This nanobody is designed against a PepSY-like domain-containing protein from Haliscomenobacter sp.; the sequence used may be only one domain of it. Structures and outcomes alike are computed here, so the binding effects described may not match what an experiment would find.

Target sequence: MKKMLLSMALCFAMGFVASAQKTPPTAVVSAFTKKFQDVKGLEWGKEKSGEWEAEFKKNGVEMSANFSADGKWLETETGVKFADLPAAVQTALKGKKVTEAAKIVRADGATIYEAEVKNQDLLFDANGKSVSGGKE

Starting binder sequence: EVQLAESGGGLVEPGGSLRLSCAASGRPDSKYVSGWGRQAPGKQRELVATIYGSNDVWYVDSVKGRFTISRDNAKNTVYLQMNSLKPEDTAVYYCNAYIFSDDTVDLESWGQGTQVTVSS

The two are predicted to dock like this:
Amino acid sequence: MKKMLLSMALCFAMGFVASAQKTPPTAVVSAFTKKFQDVKGLEWGKEKSGEWEAEFKKNGVEMSANFSADGKWLETETGVKFADLPAAVQTALKGKKVTEAAKIVRADGATIYEAEVKNQDLLFDANGKSVSGGKE
Amino acid sequence: EVQLAESGGGLVEPGGSLRLSCAASGRPDSKYVSGWGRQAPGKQRELVATIYGSNDVWYVDSVKGRFTISRDNAKNTVYLQMNSLKPEDTAVYYCNAYIFSDDTVDLESWGQGTQVTVSS
């Protein structure tokens, strides 16, 4: 079940539960470092799927990135403001109180937008269509 | 290109301290990430510490609280202060640098290594 991964704007706290004192392989840290240069507050966690997750800030923005154990980048989650969501996603959220939002870019080419409403993560494609995100 | 020269290795008793230095030449700029790796006998090289352009740092769990990475940009030198050394820290220590152009790594360089031996 991948709901933790798709809830990453919420799941910075979940990194504490899953990720304490884990050391990523050199391939993972090297791949992260080649992709992200000026980061702060870097913390690593290991997912049940065997993926490694970096949680960090870049230019004040909350981010996370996932890698396979052999160092392949899998996805990046970036915190965004509501106004930065696609117009169709904003329309789909009309009348809801959105507390956090994020853009998820995946290695398979998918872009997914996440909005937290009443402590639930709602997921959309760029056209405002709801999507499922239950990957592990 | 970039040349990296490590120094400061040696033999030390458990609980002791060493300070490693890594001097960089050839391309001294502010857009690079530096680090230290180590390779113990019979093991694969592991990353030990990384210092990013913002001066934020990462450490492998086994050295947290004991090792400190730092950088002196005026001297183009990166340091690894190693305190409370254990026999498990015995390895050849290598410094590295990642140099970036337009958010991509242009160059990854490693030094020749310096031996650290912790034994009673």

Binder residues are numbered straight along the chain, not by an antibody scheme. Three loops, CDR1, CDR2 and CDR3, usually do most of a nanobody's binding. The starting design offers them plenty of aromatic and acidic side chains, but the model finds no placement on the target that can be trusted. Its contacts are therefore unknown. This design is the first parent: each candidate is compared with the parent of the moment, and replaces it only if predicted to be better.

### Candidate 1: CDR1 and CDR3

What happens when p.Val33Pro in CDR1 is combined with p.Asp103Gly in CDR3? The first swap puts a rigid residue in place of a small greasy one; the second removes a negative charge. Neither old residue has a known partner on the target. The pair is a poorer predicted binder, so the parent stays. With no reliable placement before or after, the contacts cannot explain why, or which swap matters more.

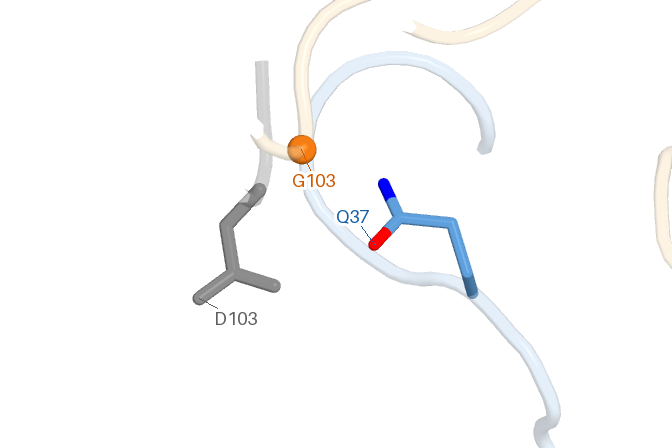
Close-up of p.Asp103Gly near target Gln37, with the old side chain gray, the new one orange and the target's residues blue. Dashes in these pictures mark polar contacts in a single prediction; the text goes by what most predictions agree on, which may be fewer bonds.

### Candidate 2: one hydroxyl in CDR2

Does Tyr52 need its hydroxyl? The swap p.Tyr52Phe keeps the aromatic ring and removes only that polar group. What Tyr52 touches in the parent is still unresolved. Predicted affinity decreases, and the parent is kept. The candidate's placement is equally uncertain, so the cause stays open.

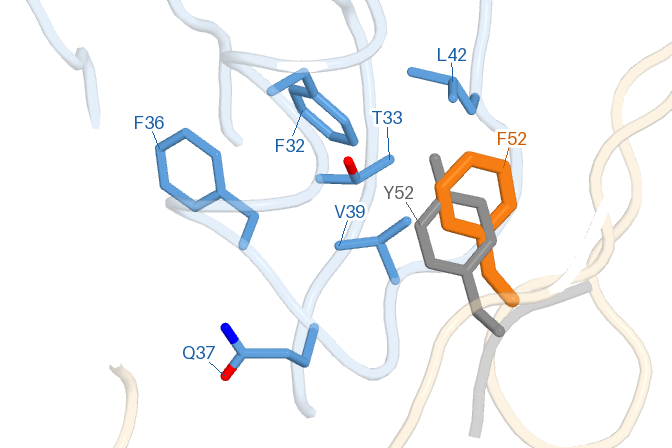
Close-up of p.Tyr52Phe with target residues Phe32, Thr33, Phe36, Gln37, Val39 and Leu42.

### Candidate 3: a charge in CDR3

Could a long, positively charged side chain replace an aromatic one at position 98? The swap is p.Tyr98Arg, and the parent gives no dependable contacts for Tyr98. It is predicted to impair binding, leaving the parent in place. No trusted contacts appear for Arg98 either, so the structure offers no explanation.

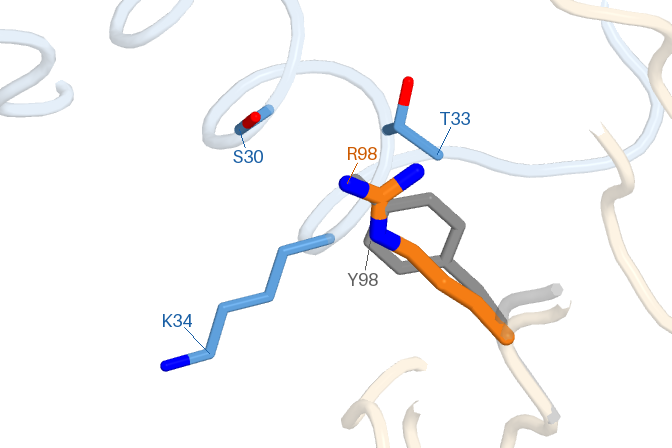
Close-up of p.Tyr98Arg with target residues Ser30, Thr33 and Lys34.

### Candidate 4: two aromatics at once

How much do two large aromatic residues matter? Here p.Trp58Thr in CDR2 joins p.Tyr98Lys in CDR3, trading both rings for smaller or charged side chains. Neither ring has an established contact in the parent. The predicted effect is negative, and the parent remains. Two aromatic surfaces are gone, but without a clear placement their separate shares cannot be told.

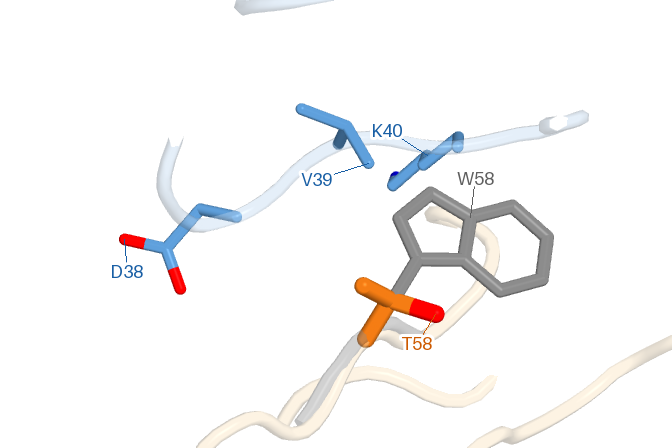
Close-up of p.Trp58Thr with target residues Asp38, Val39 and Lys40, the old binder laid onto the new pose.

### Candidate 5: a little more bulk in CDR1

Would position 33 welcome a slightly larger greasy side chain? The swap p.Val33Ile keeps the character of the residue and adds bulk. Val33 has no known neighbor on the target at this stage. The candidate is a poorer predicted binder and is not carried forward. Extra size may be unwelcome here, though no reliable contact shows it.

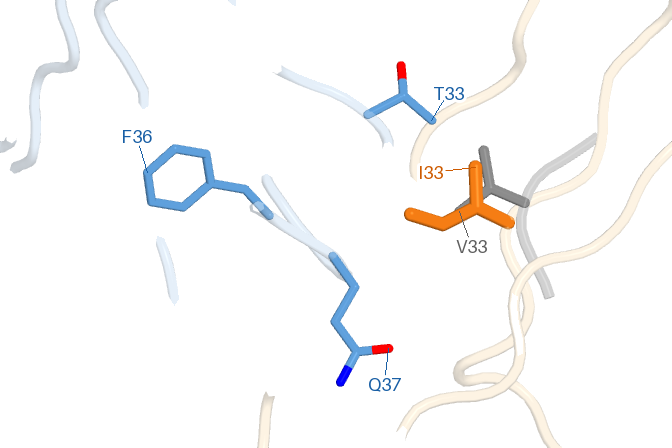
Close-up of p.Val33Ile with target residues Thr33, Phe36 and Gln37.

### Candidate 6: trimming CDR1 and CDR2

What if position 33 shrinks instead? This candidate pairs p.Val33Ala with p.Tyr52Phe, the hydroxyl removal already seen alone. The parent's contacts at both positions are undefined. Binding is predicted to be impaired, so the parent survives again. Since p.Tyr52Phe is unfavorable by itself, the result says little about Ala33.

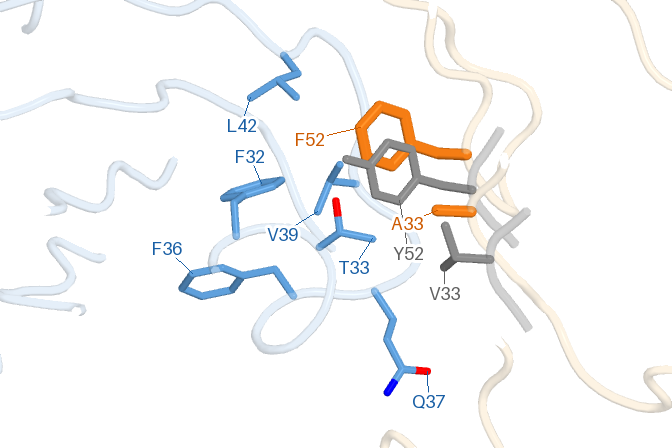
Close-up of p.Val33Ala and p.Tyr52Phe with target residues Phe32, Thr33, Phe36, Gln37, Val39 and Leu42.

### Candidate 7: from no side chain to a long one

Can CDR2 gain a grip where it has no side chain at all? The swap p.Gly53Arg adds a long, positively charged one; Gly53 itself has no dependable contact. This is a better predicted binder and becomes the parent.

The model now gives a placement worth reading, over a target helix and the loop that follows it. Arg53 forms a salt bridge with the target's Asp38, packs against Gln37 and shares a backbone-to-backbone hydrogen bond with it. The match of opposite charges is a likely reason for the gain.

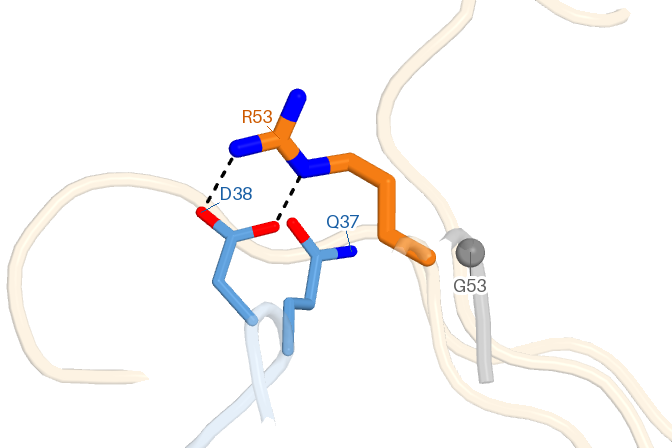
Close-up of p.Gly53Arg with target residues Gln37 and Asp38.

### Candidate 8: polar to greasy in CDR2

Must position 54 be polar? In the parent, Ser54's side chain hydrogen-bonds to the backbone of the target's Val39, and the residue rests against Lys40. The swap p.Ser54Val substitutes a greasy side chain. Predicted affinity decreases sharply, so the parent holds. The trusted placement disappears; valine's side chain cannot form a hydrogen bond, which probably contributes.

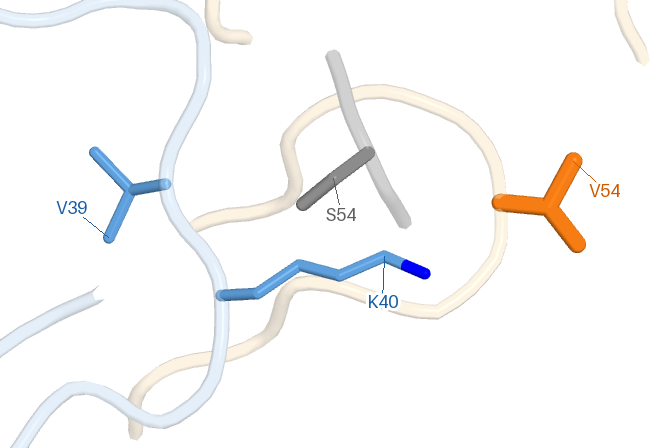
Close-up of p.Ser54Val with target residues Val39 and Lys40, the variant laid onto the earlier design's pose.

### Candidate 9: removing an acid

What does the acid at position 56 contribute? Asp56 lies against the target's Lys40, and its side chain hydrogen-bonds to the backbone of Gly41. The swap p.Asp56Ile exchanges it for a greasy residue. The predicted effect is strongly negative, and the parent stays. No dependable contact remains, plausibly because isoleucine offers neither the charge nor the hydrogen bond.

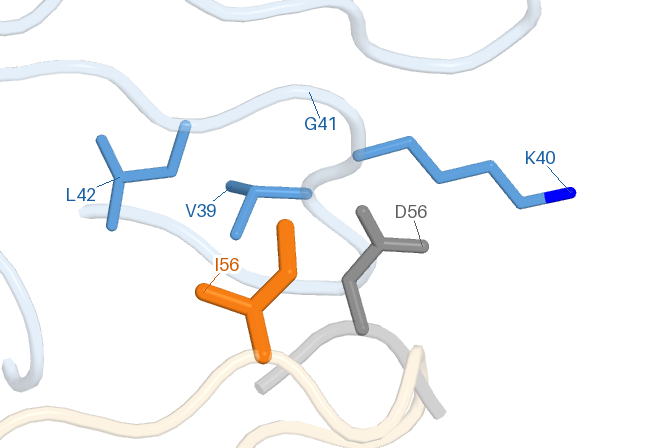
Close-up of p.Asp56Ile with target residues Val39, Lys40, Gly41 and Leu42.

### Candidate 10: one aromatic for another

Is tryptophan special at position 58, or will another aromatic do? Trp58 packs against the target's Val29, and the swap is p.Trp58Tyr. The predicted effect is close to neutral, so the parent is retained. Tyr58 keeps Val29 and adds Leu42 and Trp44, while Val60 gains Thr23. Against that, Leu47 loses its packing on Thr26 and Ser30. These gains and losses may roughly cancel.

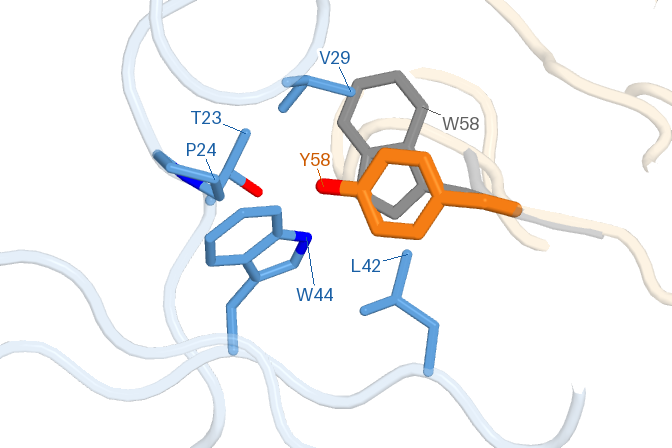
Close-up of p.Trp58Tyr with target residues Thr23, Pro24, Val29, Leu42 and Trp44.

### Candidate 11: two rings in CDR3

How does CDR3 respond when p.Tyr98Thr and p.Phe100Tyr arrive together? In the parent, Tyr98 packs on the target's Thr33 and Lys34, and Phe100 on Lys34 and Gln37. The pair is a far poorer predicted binder; the parent is unchanged. Neither new residue has a trustworthy contact. Losing the ring at 98 may hurt, but the two swaps are not separated.

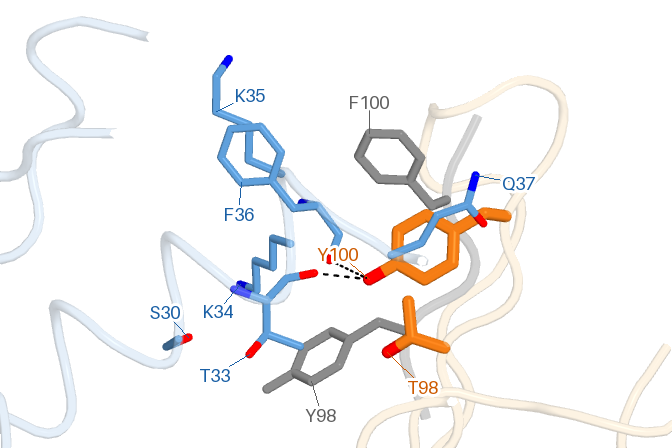
Close-up of p.Tyr98Thr and p.Phe100Tyr with target residues Ser30, Thr33, Lys34, Lys35, Phe36 and Gln37.

### Candidate 12: smaller in CDR1, stiffer in CDR3

Does p.Val33Ala fare differently beside p.Ile99Pro? Val33 packs on the target's Gln37, while Ile99 has no lasting contact. Together the swaps are predicted to improve binding, and this candidate becomes the parent.

Ala33 still packs on Gln37, and its backbone now hydrogen-bonds to it. Tyr52 also reaches Gln37, Val60 meets Thr23 and Tyr98 meets Ser30, while Phe100 and Val105 leave Lys34. A smaller residue 33 may allow a closer fit, but Pro99 could contribute without touching the target.

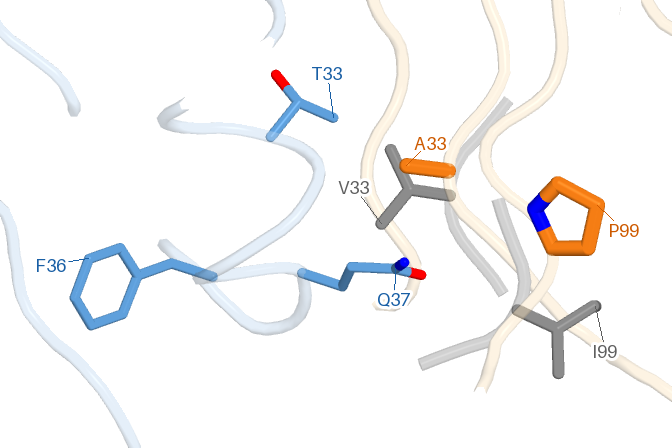
Close-up of p.Val33Ala and p.Ile99Pro with target residues Thr33, Phe36 and Gln37.

### Candidate 13: the hydroxyl again

With contacts now visible, what does p.Tyr52Phe change? Tyr52 packs among the target's Phe32, Thr33, Gln37, Val39 and Leu42, and hydrogen-bonds to Thr33. The swap is predicted to impair binding severely, so the parent stands. Phe52 keeps most of the packing but loses Gln37 and the hydrogen bond. Ala33 and Tyr98 also lose contacts with Gln37, and Asp106 leaves Lys34. The missing hydroxyl is the probable root.

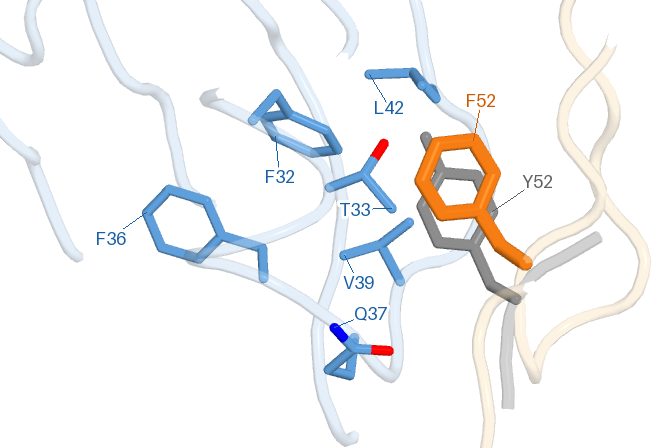
Close-up of p.Tyr52Phe with target residues Phe32, Thr33, Phe36, Gln37, Val39 and Leu42.

### Candidate 14: one methyl more

Can position 54 stay polar and also fill more space? Ser54 is still hydrogen-bonded to the backbone of the target's Val39. The swap p.Ser54Thr keeps the hydroxyl and adds a methyl group. Predicted affinity increases, and the candidate becomes the parent. Thr54 preserves the hydrogen bond and packs on Asp38, Val39 and Lys40. That added packing likely outweighs two losses elsewhere: Tyr98 from Ser30 and Asp106 from Lys34.

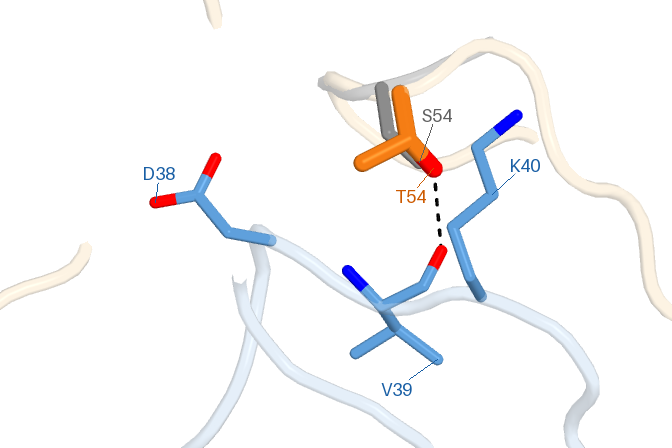
Close-up of p.Ser54Thr with target residues Asp38, Val39 and Lys40.

### Candidate 15: longer still

If a little more bulk fits at 54, does a long, flexible side chain? The swap p.Thr54Met gives up the hydroxyl, and with it Thr54's hydrogen bond to Val39 is at stake, along with packing on Asp38, Val39 and Lys40. This is a poorer predicted binder, and the parent remains. Met54 only grazes Asp38, though Asp56 picks up Val39. Size without a hydroxyl seems a bad trade.

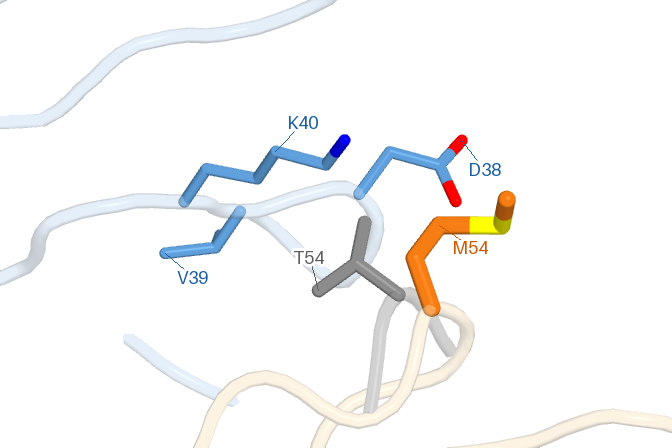
Close-up of p.Thr54Met with target residues Asp38, Val39 and Lys40.

### Candidate 16: two tyrosines

What follows when p.Tyr32Asn in CDR1 is joined to p.Tyr52Val in CDR2? Tyr32 makes only slight contact with the target's Gln37; Tyr52 has its broad packing and its hydrogen bond to Thr33. The predicted effect is heavily negative, and the parent is kept. The trusted placement is lost. Valine has neither ring nor hydroxyl, a likely factor, though Asn32 may add to the damage.

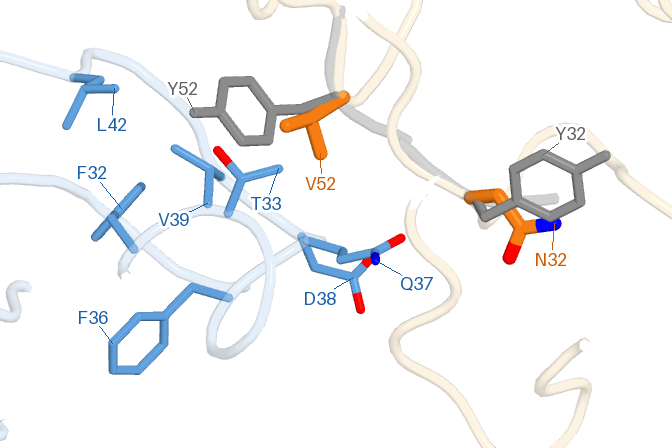
Close-up of p.Tyr32Asn and p.Tyr52Val with target residues Phe32, Thr33, Phe36, Gln37, Asp38, Val39 and Leu42, the variant laid onto the earlier design's pose.

### Candidate 17: the acid revisited

Can proline stand in for the acid when p.Asp56Pro comes with p.Ser101Val? Asp56 packs on the target's Lys40 and hydrogen-bonds to Gly41's backbone; Ser101 has no stable contact. Binding is predicted to be much impaired, so the parent stays. Neither new residue holds the target, and the binder shifts. Tyr52 gains Asp38 but loses Phe32, Tyr98 gains Ser30, and Ala33 loses Gln37. Loss of the acid is a reasonable suspect, not an isolated cause.

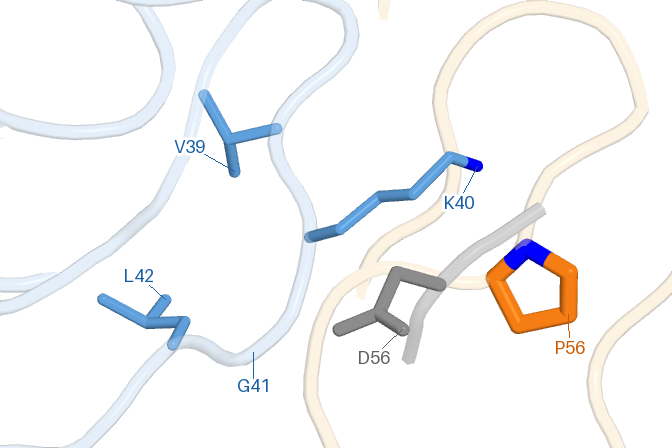
Close-up of p.Asp56Pro with target residues Val39, Lys40, Gly41 and Leu42.

### Candidate 18: a bigger ring

Will a larger aromatic serve at 52, with p.Tyr52Trp made alongside p.Phe100Ser? Tyr52 is the well-packed residue bonded to the target's Thr33, whereas Phe100 now merely brushes Gln37. The pair is a far poorer predicted binder and does not replace the parent. No reliable placement survives. Tryptophan's size may suit this spot badly, but the contribution of Ser100 is unknown.

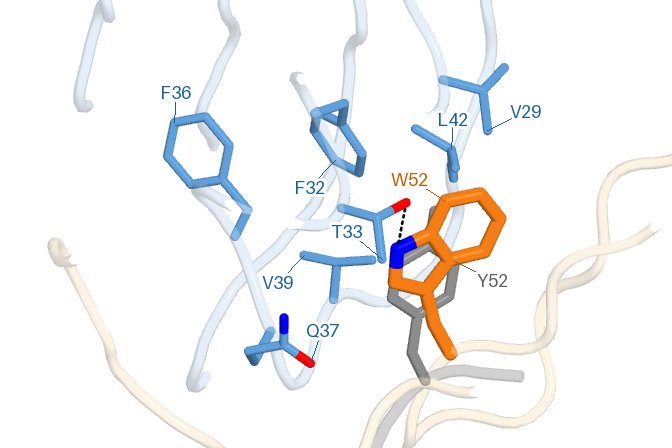
Close-up of p.Tyr52Trp with target residues Val29, Phe32, Thr33, Phe36, Gln37, Val39 and Leu42.

### What this target wants

The best design overall is candidate 14, which carries p.Val33Ala, p.Gly53Arg, p.Ser54Thr and p.Ile99Pro. It is predicted to be far better than the starting design, with a placement the model trusts.

Final binder sequence: EVQLAESGGGLVEPGGSLRLSCAASGRPDSKYASGWGRQAPGKQRELVATIYRTNDVWYVDSVKGRFTISRDNAKNTVYLQMNSLKPEDTAVYYCNAYPFSDDTVDLESWGQGTQVTVSS

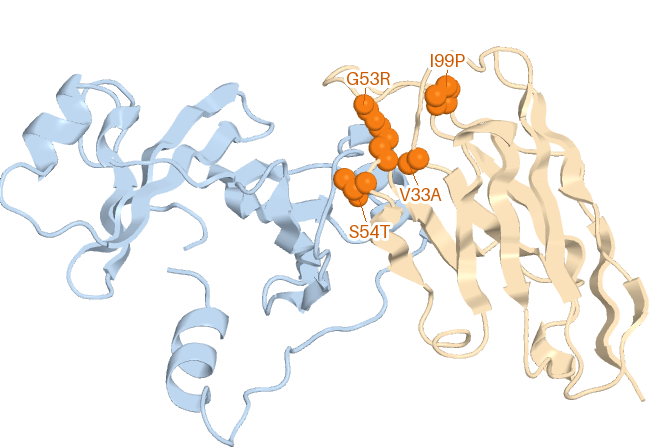
The whole final complex, target pale blue and binder pale orange, with the side chains that differ from the start as orange spheres.

The predictions favor a binder whose CDR2 grips the loop from Gln37 to Gly41 on the target. Position 53 suits a positive charge facing Asp38. Position 54 wants a small side chain with a hydroxyl, threonine ahead of serine; valine and methionine both do worse. Position 56 favors an acid beside Lys40 and Gly41, and greasy isoleucine is a poor substitute.

Tyrosine is the best choice tried at 52, where ring and hydroxyl both appear useful. Removing the hydroxyl alone hurts; valine and tryptophan also fail, but only in pairs. At 58, tryptophan and tyrosine look interchangeable, so an aromatic is a sensible default.

In CDR3, tyrosine at 98 is worth keeping against Thr33 and Lys34: arginine does worse alone, and lysine and threonine do worse in pairs. In CDR1, small alanine at 33 works together with Pro99, while isoleucine is unfavorable; which half of that pair brings the gain is unresolved. Leu47, Val60, Asp61, Val105 and Glu108 also touch the target, but none has been varied, so leaving them alone is the cautious choice.